# Designing a Helical Binder for an Acidic, Strand-Built Site

A lone phenylalanine is the landmark of this site. It sits on a strand of the target, a DUF2262 domain-containing protein from an uncultured Acetatifactor species, with a glycine beside it and a tyrosine and a leucine nearby. Around this small greasy patch the surface turns strongly polar: aspartates and glutamates on one side, a lysine, a histidine and an arginine on another. A binder therefore has to satisfy an aromatic centre and a charged rim at once.

The binder is a 64-residue miniprotein whose second helix supplies most of the contacts. The structures and the binding outcomes described here were all computed; nothing was tested at the bench.

Target sequence: MSILELFRRKPQPLTINVPLGTFTLQNPKKDNSYEGSIKWLDTEALVDLDADSTDSRTADKALASLHKIVEETARWDRRLREYAAEEMSDEDGKVEIWEGDEDSDGDCSYITKEKFISRLSMGFIHIKNNGDVVFYYDMDEMFTDHSLEIRANVSGEILFAGICG

Starting binder sequence: GVTLDDVIEAEEKFMQAKENFLKARADFKKNGGKDPELLQAKIEKMRAKYKKYAYWDKAKENAQ

Backbone model:
Amino acid sequence: MSILELFRRKPQPLTINVPLGTFTLQNPKKDNSYEGSIKWLDTEALVDLDADSTDSRTADKALASLHKIVEETARWDRRLREYAAEEMSDEDGKVEIWEGDEDSDGDCSYITKEKFISRLSMGFIHIKNNGDVVFYYDMDEMFTDHSLEIRANVSGEILFAGICG
Amino acid sequence: GVTLDDVIEAEEKFMQAKENFLKARADFKKNGGKDPELLQAKIEKMRAKYKKYAYWDKAKENAQ
């Protein structure tokens, strides 16, 4: 880089740049976390990485957890979907959903677990600094604009799935 | 840290983005065919929703 290019450089925001993506510090006075996106199979998911502590400008712990997750993205995606479908299904293996528009009054329908799984898409991954991870799937308006929340840890344990909102 | 007031603001931003999306969807149904504004409005609604979820979660951590 030439000396003239240094004088023309503009200030850069605080960022973490790795092969997985670029994560930018958000609201350091408020939530002290880094936001970016990653490729998740054939889609793109938003990612929020908590800083290492409330006073820290690093996110090494959350980034390490993200790296562990993406080593096995397809396995995580299958397990998360299957866990949620089991939690959402009734004793006949059917999932009760709402038939469409948020303004619809009380109409319900039932789909198979396989159909429920196929309509999910990964949307957002919140990675804590303690190994905890929260996954949010878009549900293709099966439950109005609510999302599917799945809580897990980086060791592979899935602890909760439910409708968020 | 993230406060309850921050969560309320994020909720309001999500509700505005949702209103924008519903309007774009209604316009798309009326006009027929594809509407790039509908896709953008859906993306903005989803981003606002996820920000709300993250703030809500962080606010709960700050409350003990």

The phenylalanine is the target's Phe124. In the starting model, the binder's Tyr50 and Ala54 rest against it, while the binder's Lys51 and Lys58 pair with target acids. Each candidate below carries one substitution in the parent, meaning the best design so far. Before reading each outcome, try to predict it from the chemistry.

## The two ends of helix 2

The first candidate placed lysine at Glu61, near the end of the binder's second helix. Glu61 formed a salt bridge with the target's Lys128, but it also sat close to the like-charged Asp50 of the target. The substitution was predicted to be tolerated, with no clear change in binding, and the parent stayed as it was. Lys61 now lay near Lys128, positive beside positive. The lost salt bridge was probably worth little at this position.

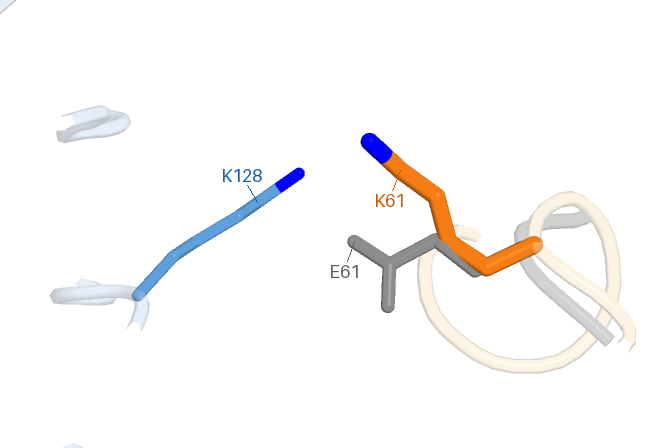
Close-up of lysine in place of Glu61, with the old side chain in gray, the new one in orange and the target's Lys128 in blue. The close-ups each come from a single predicted structure, whose polar contacts are dashed; a bond that most other predictions lack is treated as absent in the text.

At the other end of the helix, the next candidate had arginine in place of Ala48. This small residue made no lasting contact with the target. Even so, the exchange was predicted to be severely damaging, and it was dropped. The model no longer settled on a reliable placement for the binder, so there are no new contacts to interpret. A long, charged side chain may simply be too bulky where alanine had been, though the contacts cannot confirm that.

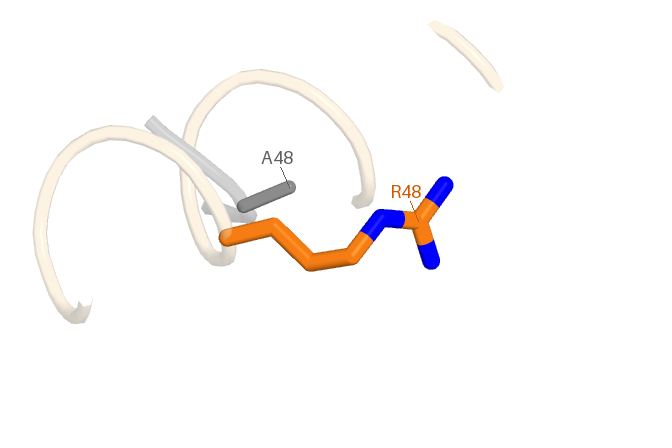
Close-up of arginine in place of Ala48, where no target residue is close enough to be drawn.

Two positions earlier, asparagine took the place of Met46, whose side chain lay against the target's Asp138. This candidate was predicted to be advantageous, and it became the new parent. Asn46 made only slight contact with Asp138, while the backbone of the binder's Gly1 gained a hydrogen bond with the backbone of the target's Lys29. Direct contact at position 46 thus shrank as predicted binding improved. One inference is that a polar side chain is more at ease than a greasy one beside an aspartate.

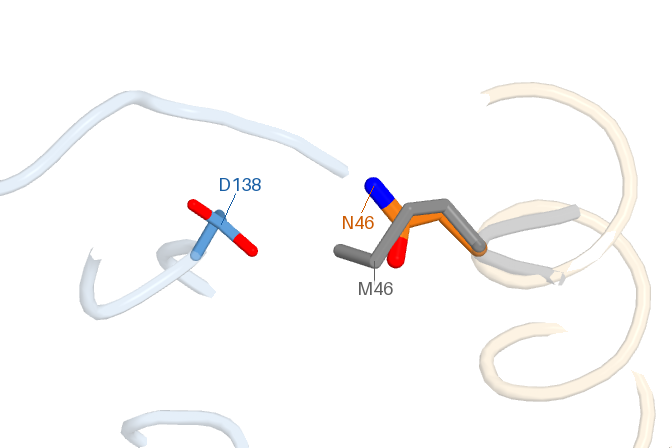
Close-up of asparagine in place of Met46, with the target's Asp138 drawn.

## The phenylalanine patch and its border

With Asn46 in place, attention moved to the middle of helix 2, where methionine replaced Tyr50. The tyrosine packed against the target's Gly123, Phe124 and Tyr136. The model judged the swap strongly damaging, and the parent was kept. Met50 still reached Phe124 and Tyr136 but lost Gly123. Farther away, the binder's Val2 no longer packed against Asp31, Lys51 lost a salt bridge with Asp31, and Lys52 lost its hydrogen bond to the backbone of Gly165. Methionine is greasy but not aromatic, which suggests that greasiness alone is not enough here.

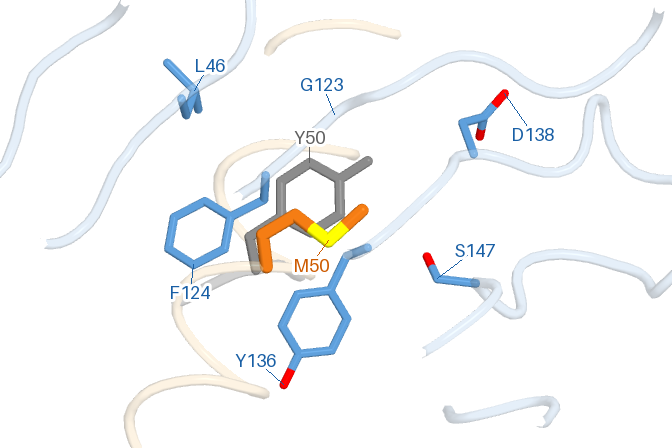
Close-up of methionine in place of Tyr50, with the target's Leu46, Gly123, Phe124, Tyr136, Asp138 and Ser147 drawn.

Position 47 borders the patch. Here lysine stood in for Arg47, which lay along the target's Leu46. The change was predicted to be tolerated, leaving binding about level, and it was not carried forward. Lys47 kept the contact with Leu46, although the backbone hydrogen bond between the binder's Val2 and the target's Lys30 disappeared. Both side chains are long and positively charged, which probably explains the small effect.

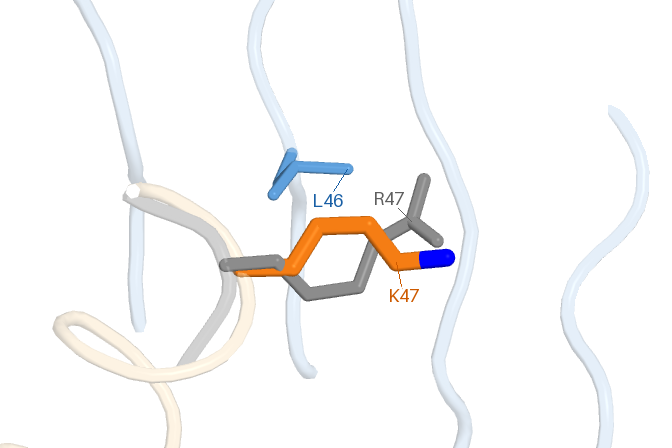
Close-up of lysine in place of Arg47, with the target's Leu46 drawn.

Another candidate returned to Tyr50, this time with glutamine. The parent's tyrosine still rested on Gly123, Phe124 and Tyr136 of the target. Glutamine was predicted to be strongly damaging, and the parent stood. The model gave no trustworthy placement, so the new side chain's contacts cannot be read. The likely difficulty is that glutamine offers a polar chain where the target presents an aromatic patch.

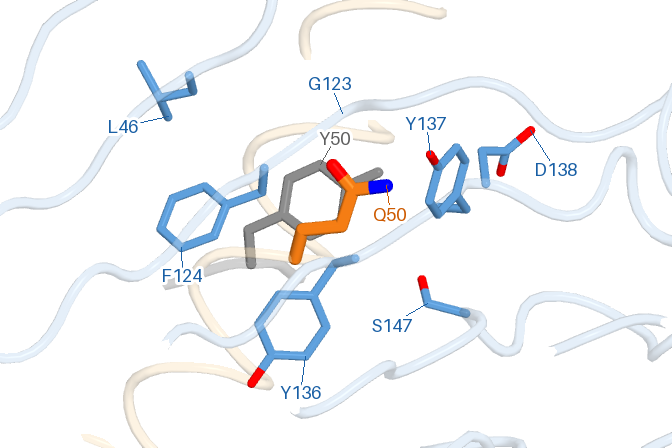
Close-up of glutamine in place of Tyr50, with the target's Leu46, Gly123, Phe124, Tyr136, Tyr137, Asp138 and Ser147 drawn.

## The charged rim

Back near the end of helix 2, threonine replaced Glu61, removing the negative charge that bridged to the target's Lys128. Tolerated was again the prediction: binding came out much the same, and the parent did not change. Thr61 formed no lasting contact with the target. Like the lysine result, this suggests that the salt bridge at position 61 contributes little.

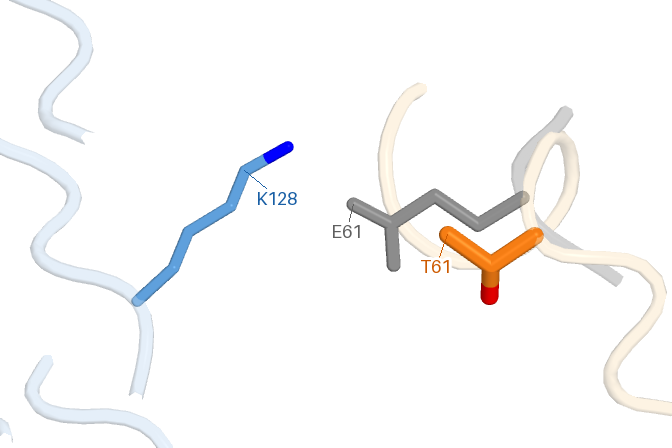
Close-up of threonine in place of Glu61, with the target's Lys128 drawn.

On the acidic side of the site, glutamate was put in place of Lys51. The lysine formed salt bridges with the target's Asp31 and Glu35. This reversal of charge was predicted to be damaging, so Lys51 was retained. Glu51 kept no stable contact with the target, and the binder's Lys58 lost a hydrogen bond to the backbone of Asp31. Repulsion between like charges is the probable cause.

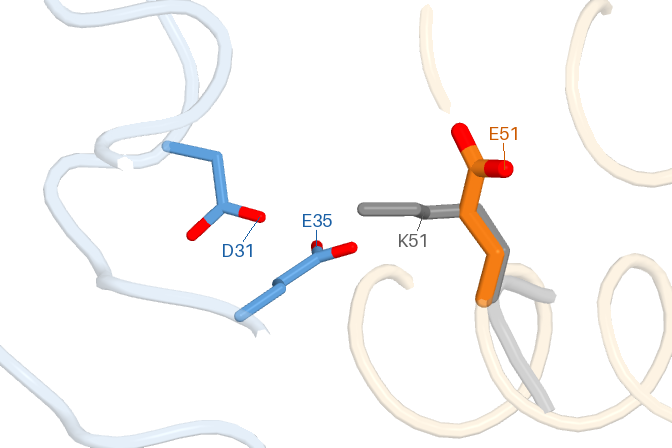
Close-up of glutamate in place of Lys51, with the target's Asp31 and Glu35 drawn.

## The aromatic face and the basic corner

Tyr53 faces the other side of the patch, and tryptophan was tried in its place. The tyrosine packed against the target's Tyr136, Ser147, Cys164 and Gly165, and its side chain hydrogen-bonded to the backbones of Ser147 and Cys164. Tryptophan was predicted to be strongly damaging, and the parent was left unchanged. Trp53 still packed against Tyr136, Cys164 and Gly165, but both hydrogen bonds were gone. So were Gly1's backbone bond with Lys29, Lys51's salt bridge with Asp31 and Lys52's bond to the backbone of Gly165. The larger ring seems a poor substitute for a tyrosine that both packs and hydrogen-bonds.

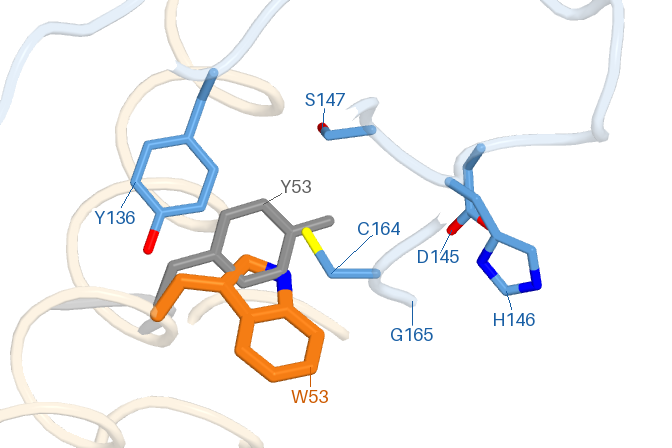
Close-up of tryptophan in place of Tyr53, with the target's Tyr136, Asp145, His146, Ser147, Cys164 and Gly165 drawn.

The same exchange, tryptophan for tyrosine, was then made at position 50, where the parent's ring lay on Gly123, Phe124 and Tyr136 of the target. It was predicted to be damaging, though less severely than methionine or glutamine there, and was set aside. Trp50 kept all three packing partners and even gained a hydrogen bond to the target's Ser147. The contacts therefore do not explain the loss. The extra bulk of tryptophan is one possibility.

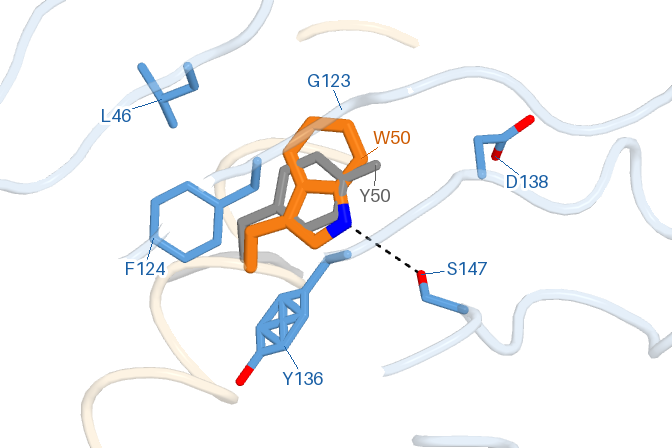
Close-up of tryptophan in place of Tyr50, with the target's Leu46, Gly123, Phe124, Tyr136, Asp138 and Ser147 drawn.

Nearer the basic corner, glutamine replaced Asp57, which held salt bridges with the target's Lys128 and Arg151. This substitution was predicted to be tolerated, with binding essentially level, and the parent remained. Gln57 packed against His126 and formed a hydrogen bond to Lys128. These neutral, polar contacts may have made up for the lost charge pairing.

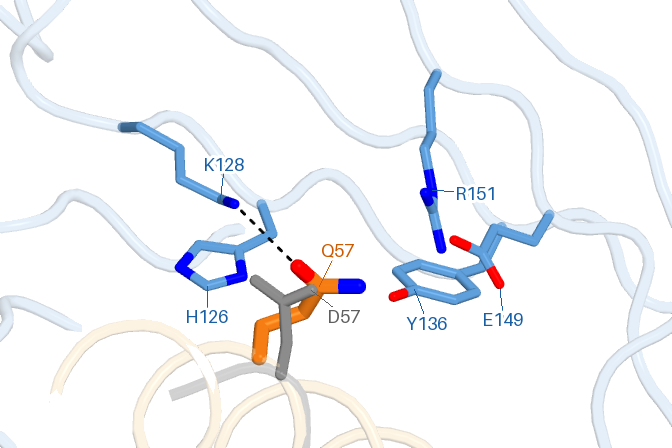
Close-up of glutamine in place of Asp57, with the target's His126, Lys128, Tyr136, Glu149 and Arg151 drawn.

Asparagine was the next replacement for Tyr50, again removing a ring that touched Gly123, Phe124 and Tyr136. Strongly damaging was the prediction, and the parent held. Asn50 still touched Phe124 and formed hydrogen bonds to the target's Asp138 and Ser147. Elsewhere, contacts were exchanged. The binder's Phe14 and Asn46 packed against Asp145 and Asp138, and Arg47 paired with Glu44; in return, Lys18 lost its packing on Asp145, Tyr53 its packing on Gly165, and Lys52 its bond to that glycine's backbone. New polar bonds apparently did not repay the loss of the aromatic ring.

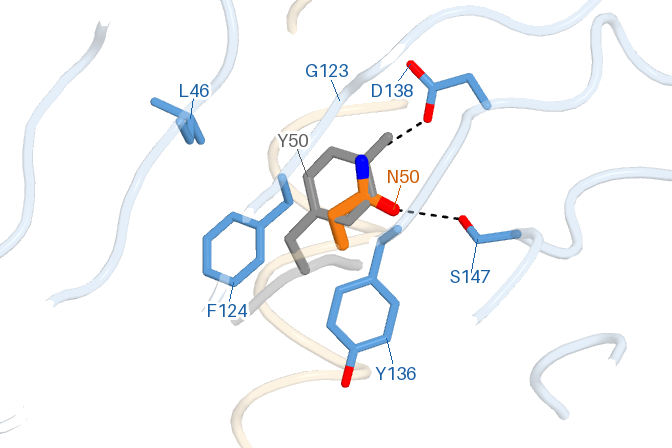
Close-up of asparagine in place of Tyr50, with the target's Leu46, Gly123, Phe124, Tyr136, Asp138 and Ser147 drawn.

## Position 54 and its surroundings

One helical turn beyond Tyr50 is Ala54, whose small side chain touched the target's Phe124. Tyrosine was put in its place. This candidate was predicted to be advantageous and became the new parent, now carrying both Asn46 and Tyr54. Tyr54 packed against Asp31, Asp48, Phe124 and His126, and its side chain hydrogen-bonded to Ser33 and to the backbone of Asp31. Nearby, the binder's Arg47 exchanged its packing on Leu46 for a salt bridge with Glu35, and Lys49 gained one with Asp138. Tyr50 gave up its contact with Tyr136, and Lys58 its bond to the backbone of Asp31. The likely benefit is an aromatic ring that can also form hydrogen bonds at a mixed greasy and polar spot.

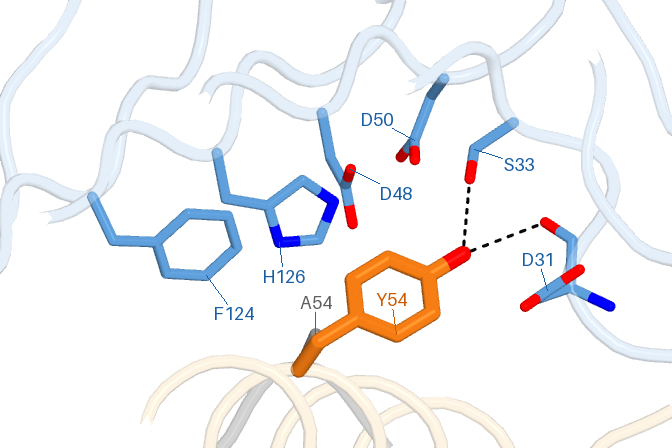
Close-up of tyrosine in place of Ala54, with the target's Asp31, Ser33, Asp48, Asp50, Phe124 and His126 drawn.

Because the surroundings had changed, methionine in place of Tyr50 was a fresh question. In this parent, Tyr50 packed against the target's Leu46, Gly123 and Phe124. The substitution was once more predicted to be strongly damaging, and the tyrosine stayed. Met50 touched only Phe124. Arg47 moved back onto Leu46, Gly1 lost its backbone bond with Lys29, and Tyr53 lost its hydrogen bonds to Ser147, both to the backbone and to the side chain. Tyr54 evidently did not remove the need for an aromatic residue at position 50.

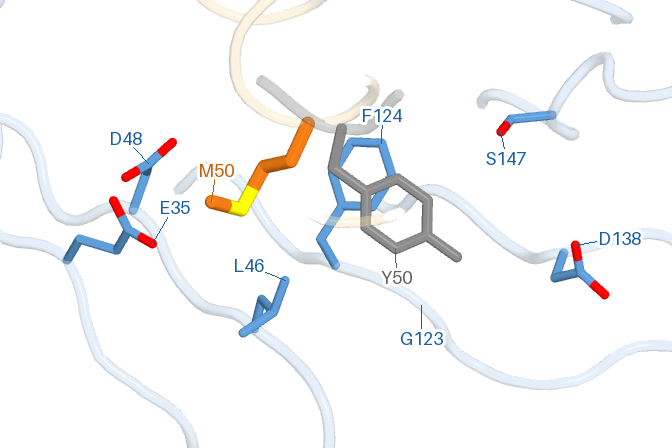
Close-up of methionine in place of Tyr50 in the newer parent, with the target's Glu35, Leu46, Asp48, Gly123, Phe124, Asp138 and Ser147 drawn.

Glu61, still bridged to the target's Lys128, was next exchanged for isoleucine. This time the change was predicted to be damaging, and it was not adopted. Ile61 only grazed Lys128, and Gly1's backbone bond with Lys29 was lost. Since lysine and threonine had been tolerated here, the missing salt bridge is an unlikely culprit; a greasy side chain beside a charged lysine is a better guess.

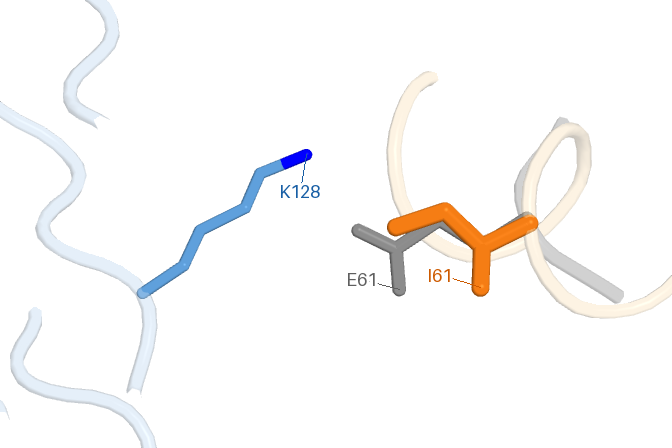
Close-up of isoleucine in place of Glu61, with the target's Lys128 drawn.

At position 54, proline then replaced the newly installed tyrosine, with its packing against Asp31, Asp48, Phe124 and His126 and its bonds to Ser33 and the backbone of Asp31. Proline was predicted to be strongly damaging, and Tyr54 was kept. Pro54 held no lasting contact, and the whole binder shifted on the target. Its Arg25 moved close to Arg119 and bonded with Asp140, while Asp6 lost its contacts with Lys30 and Gly1 its bond with Lys29. Proline fits poorly within a helix, which probably contributed.

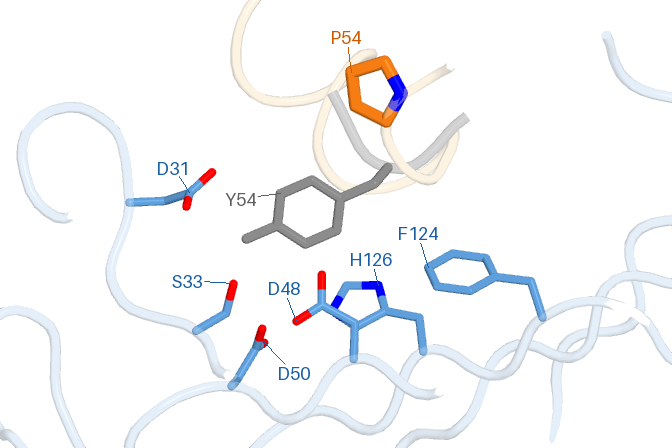
Close-up of proline in place of Tyr54, with the target's Asp31, Ser33, Asp48, Asp50, Phe124 and His126 drawn.

## The periphery

On the binder's first helix, arginine replaced the binder's own Lys29, which had no stable contact with the target. The change was predicted to be tolerated, neither helping nor hurting noticeably, and the parent was retained. Arg29 formed a salt bridge with the target's Asp101. An extra charge pair this far from the centre apparently adds little.

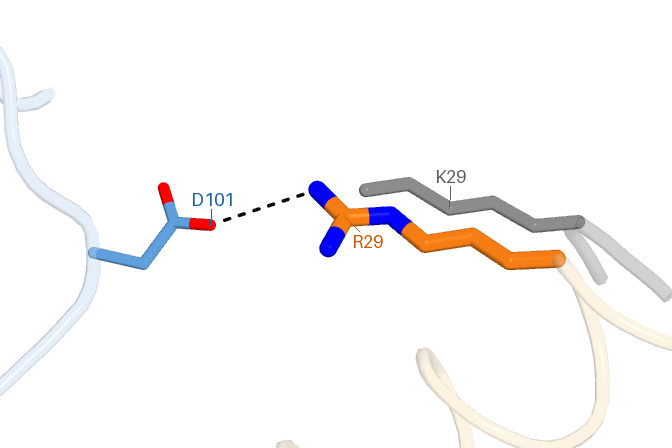
Close-up of arginine in place of the binder's Lys29, with the target's Asp101 drawn.

Beside Tyr54, phenylalanine replaced Tyr55, which had a hydrogen bond to the target's Asp31. This, too, was predicted to be tolerated, with binding about equal, and the parent was unchanged. Phe55 lightly brushed the target's Asn27, and Gly1's backbone bond with Lys29 was lost. The hydroxyl group that separates tyrosine from phenylalanine seems dispensable at this position.

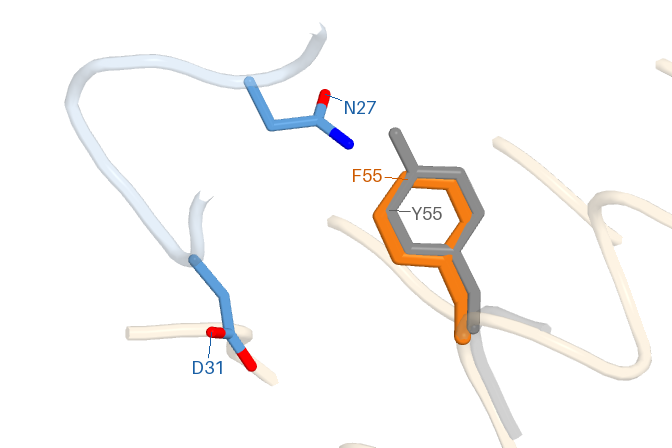
Close-up of phenylalanine in place of Tyr55, with the target's Asn27 and Asp31 drawn.

## The assembled interface

The best design overall is the starting binder with two substitutions, asparagine for Met46 and tyrosine for Ala54. Its predicted binding is far better than that of the start, and its modelled interface is confident.

Best binder sequence: GVTLDDVIEAEEKFMQAKENFLKARADFKKNGGKDPELLQAKIEKNRAKYKKYYYWDKAKENAQ

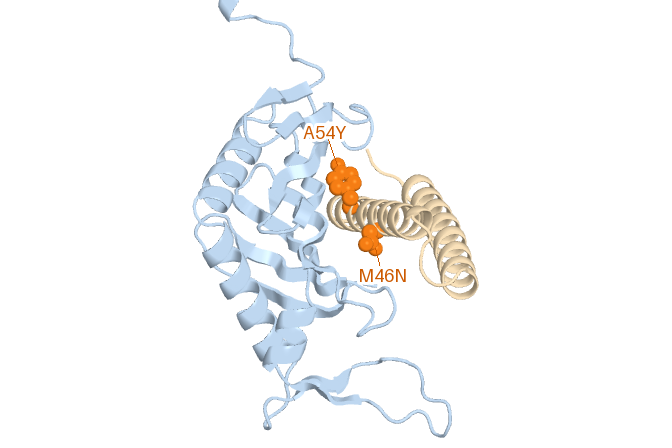
The whole final complex, with the target in pale blue, the binder in pale orange and the side chains that differ from the start shown as orange spheres.

## What this target wants from a binder

The predictions favor an aromatic core on helix 2. Position 50, over the target's Phe124, calls for tyrosine: methionine, glutamine and asparagine were all strongly damaging, and tryptophan was damaging to a lesser degree. Position 53 also favors tyrosine, which can pack and hydrogen-bond around Ser147 and Cys164; tryptophan, the only alternative tried, fared badly. Position 54 favors tyrosine over alanine, and proline should be avoided there.

Around that core, charge should complement the target. A positive residue at position 51 suits Asp31, Glu35 and Asp48, and a negative one is predicted to hurt. Lys18, Lys49 and Lys58 also pair with target acids in the final model, but they were never varied, so their importance is only suggested by their contacts. Position 46 favors polar asparagine over methionine near Asp138, though the contacts only partly explain why.

Other positions look more forgiving. Position 47 accepted lysine for arginine, position 57 accepted glutamine for aspartate, and position 55 accepted phenylalanine for tyrosine. Position 61 accepted lysine or threonine but not greasy isoleucine. Position 48 is a warning: alanine touches nothing there, yet arginine was strongly damaging, so a residue without contacts is not necessarily free to change.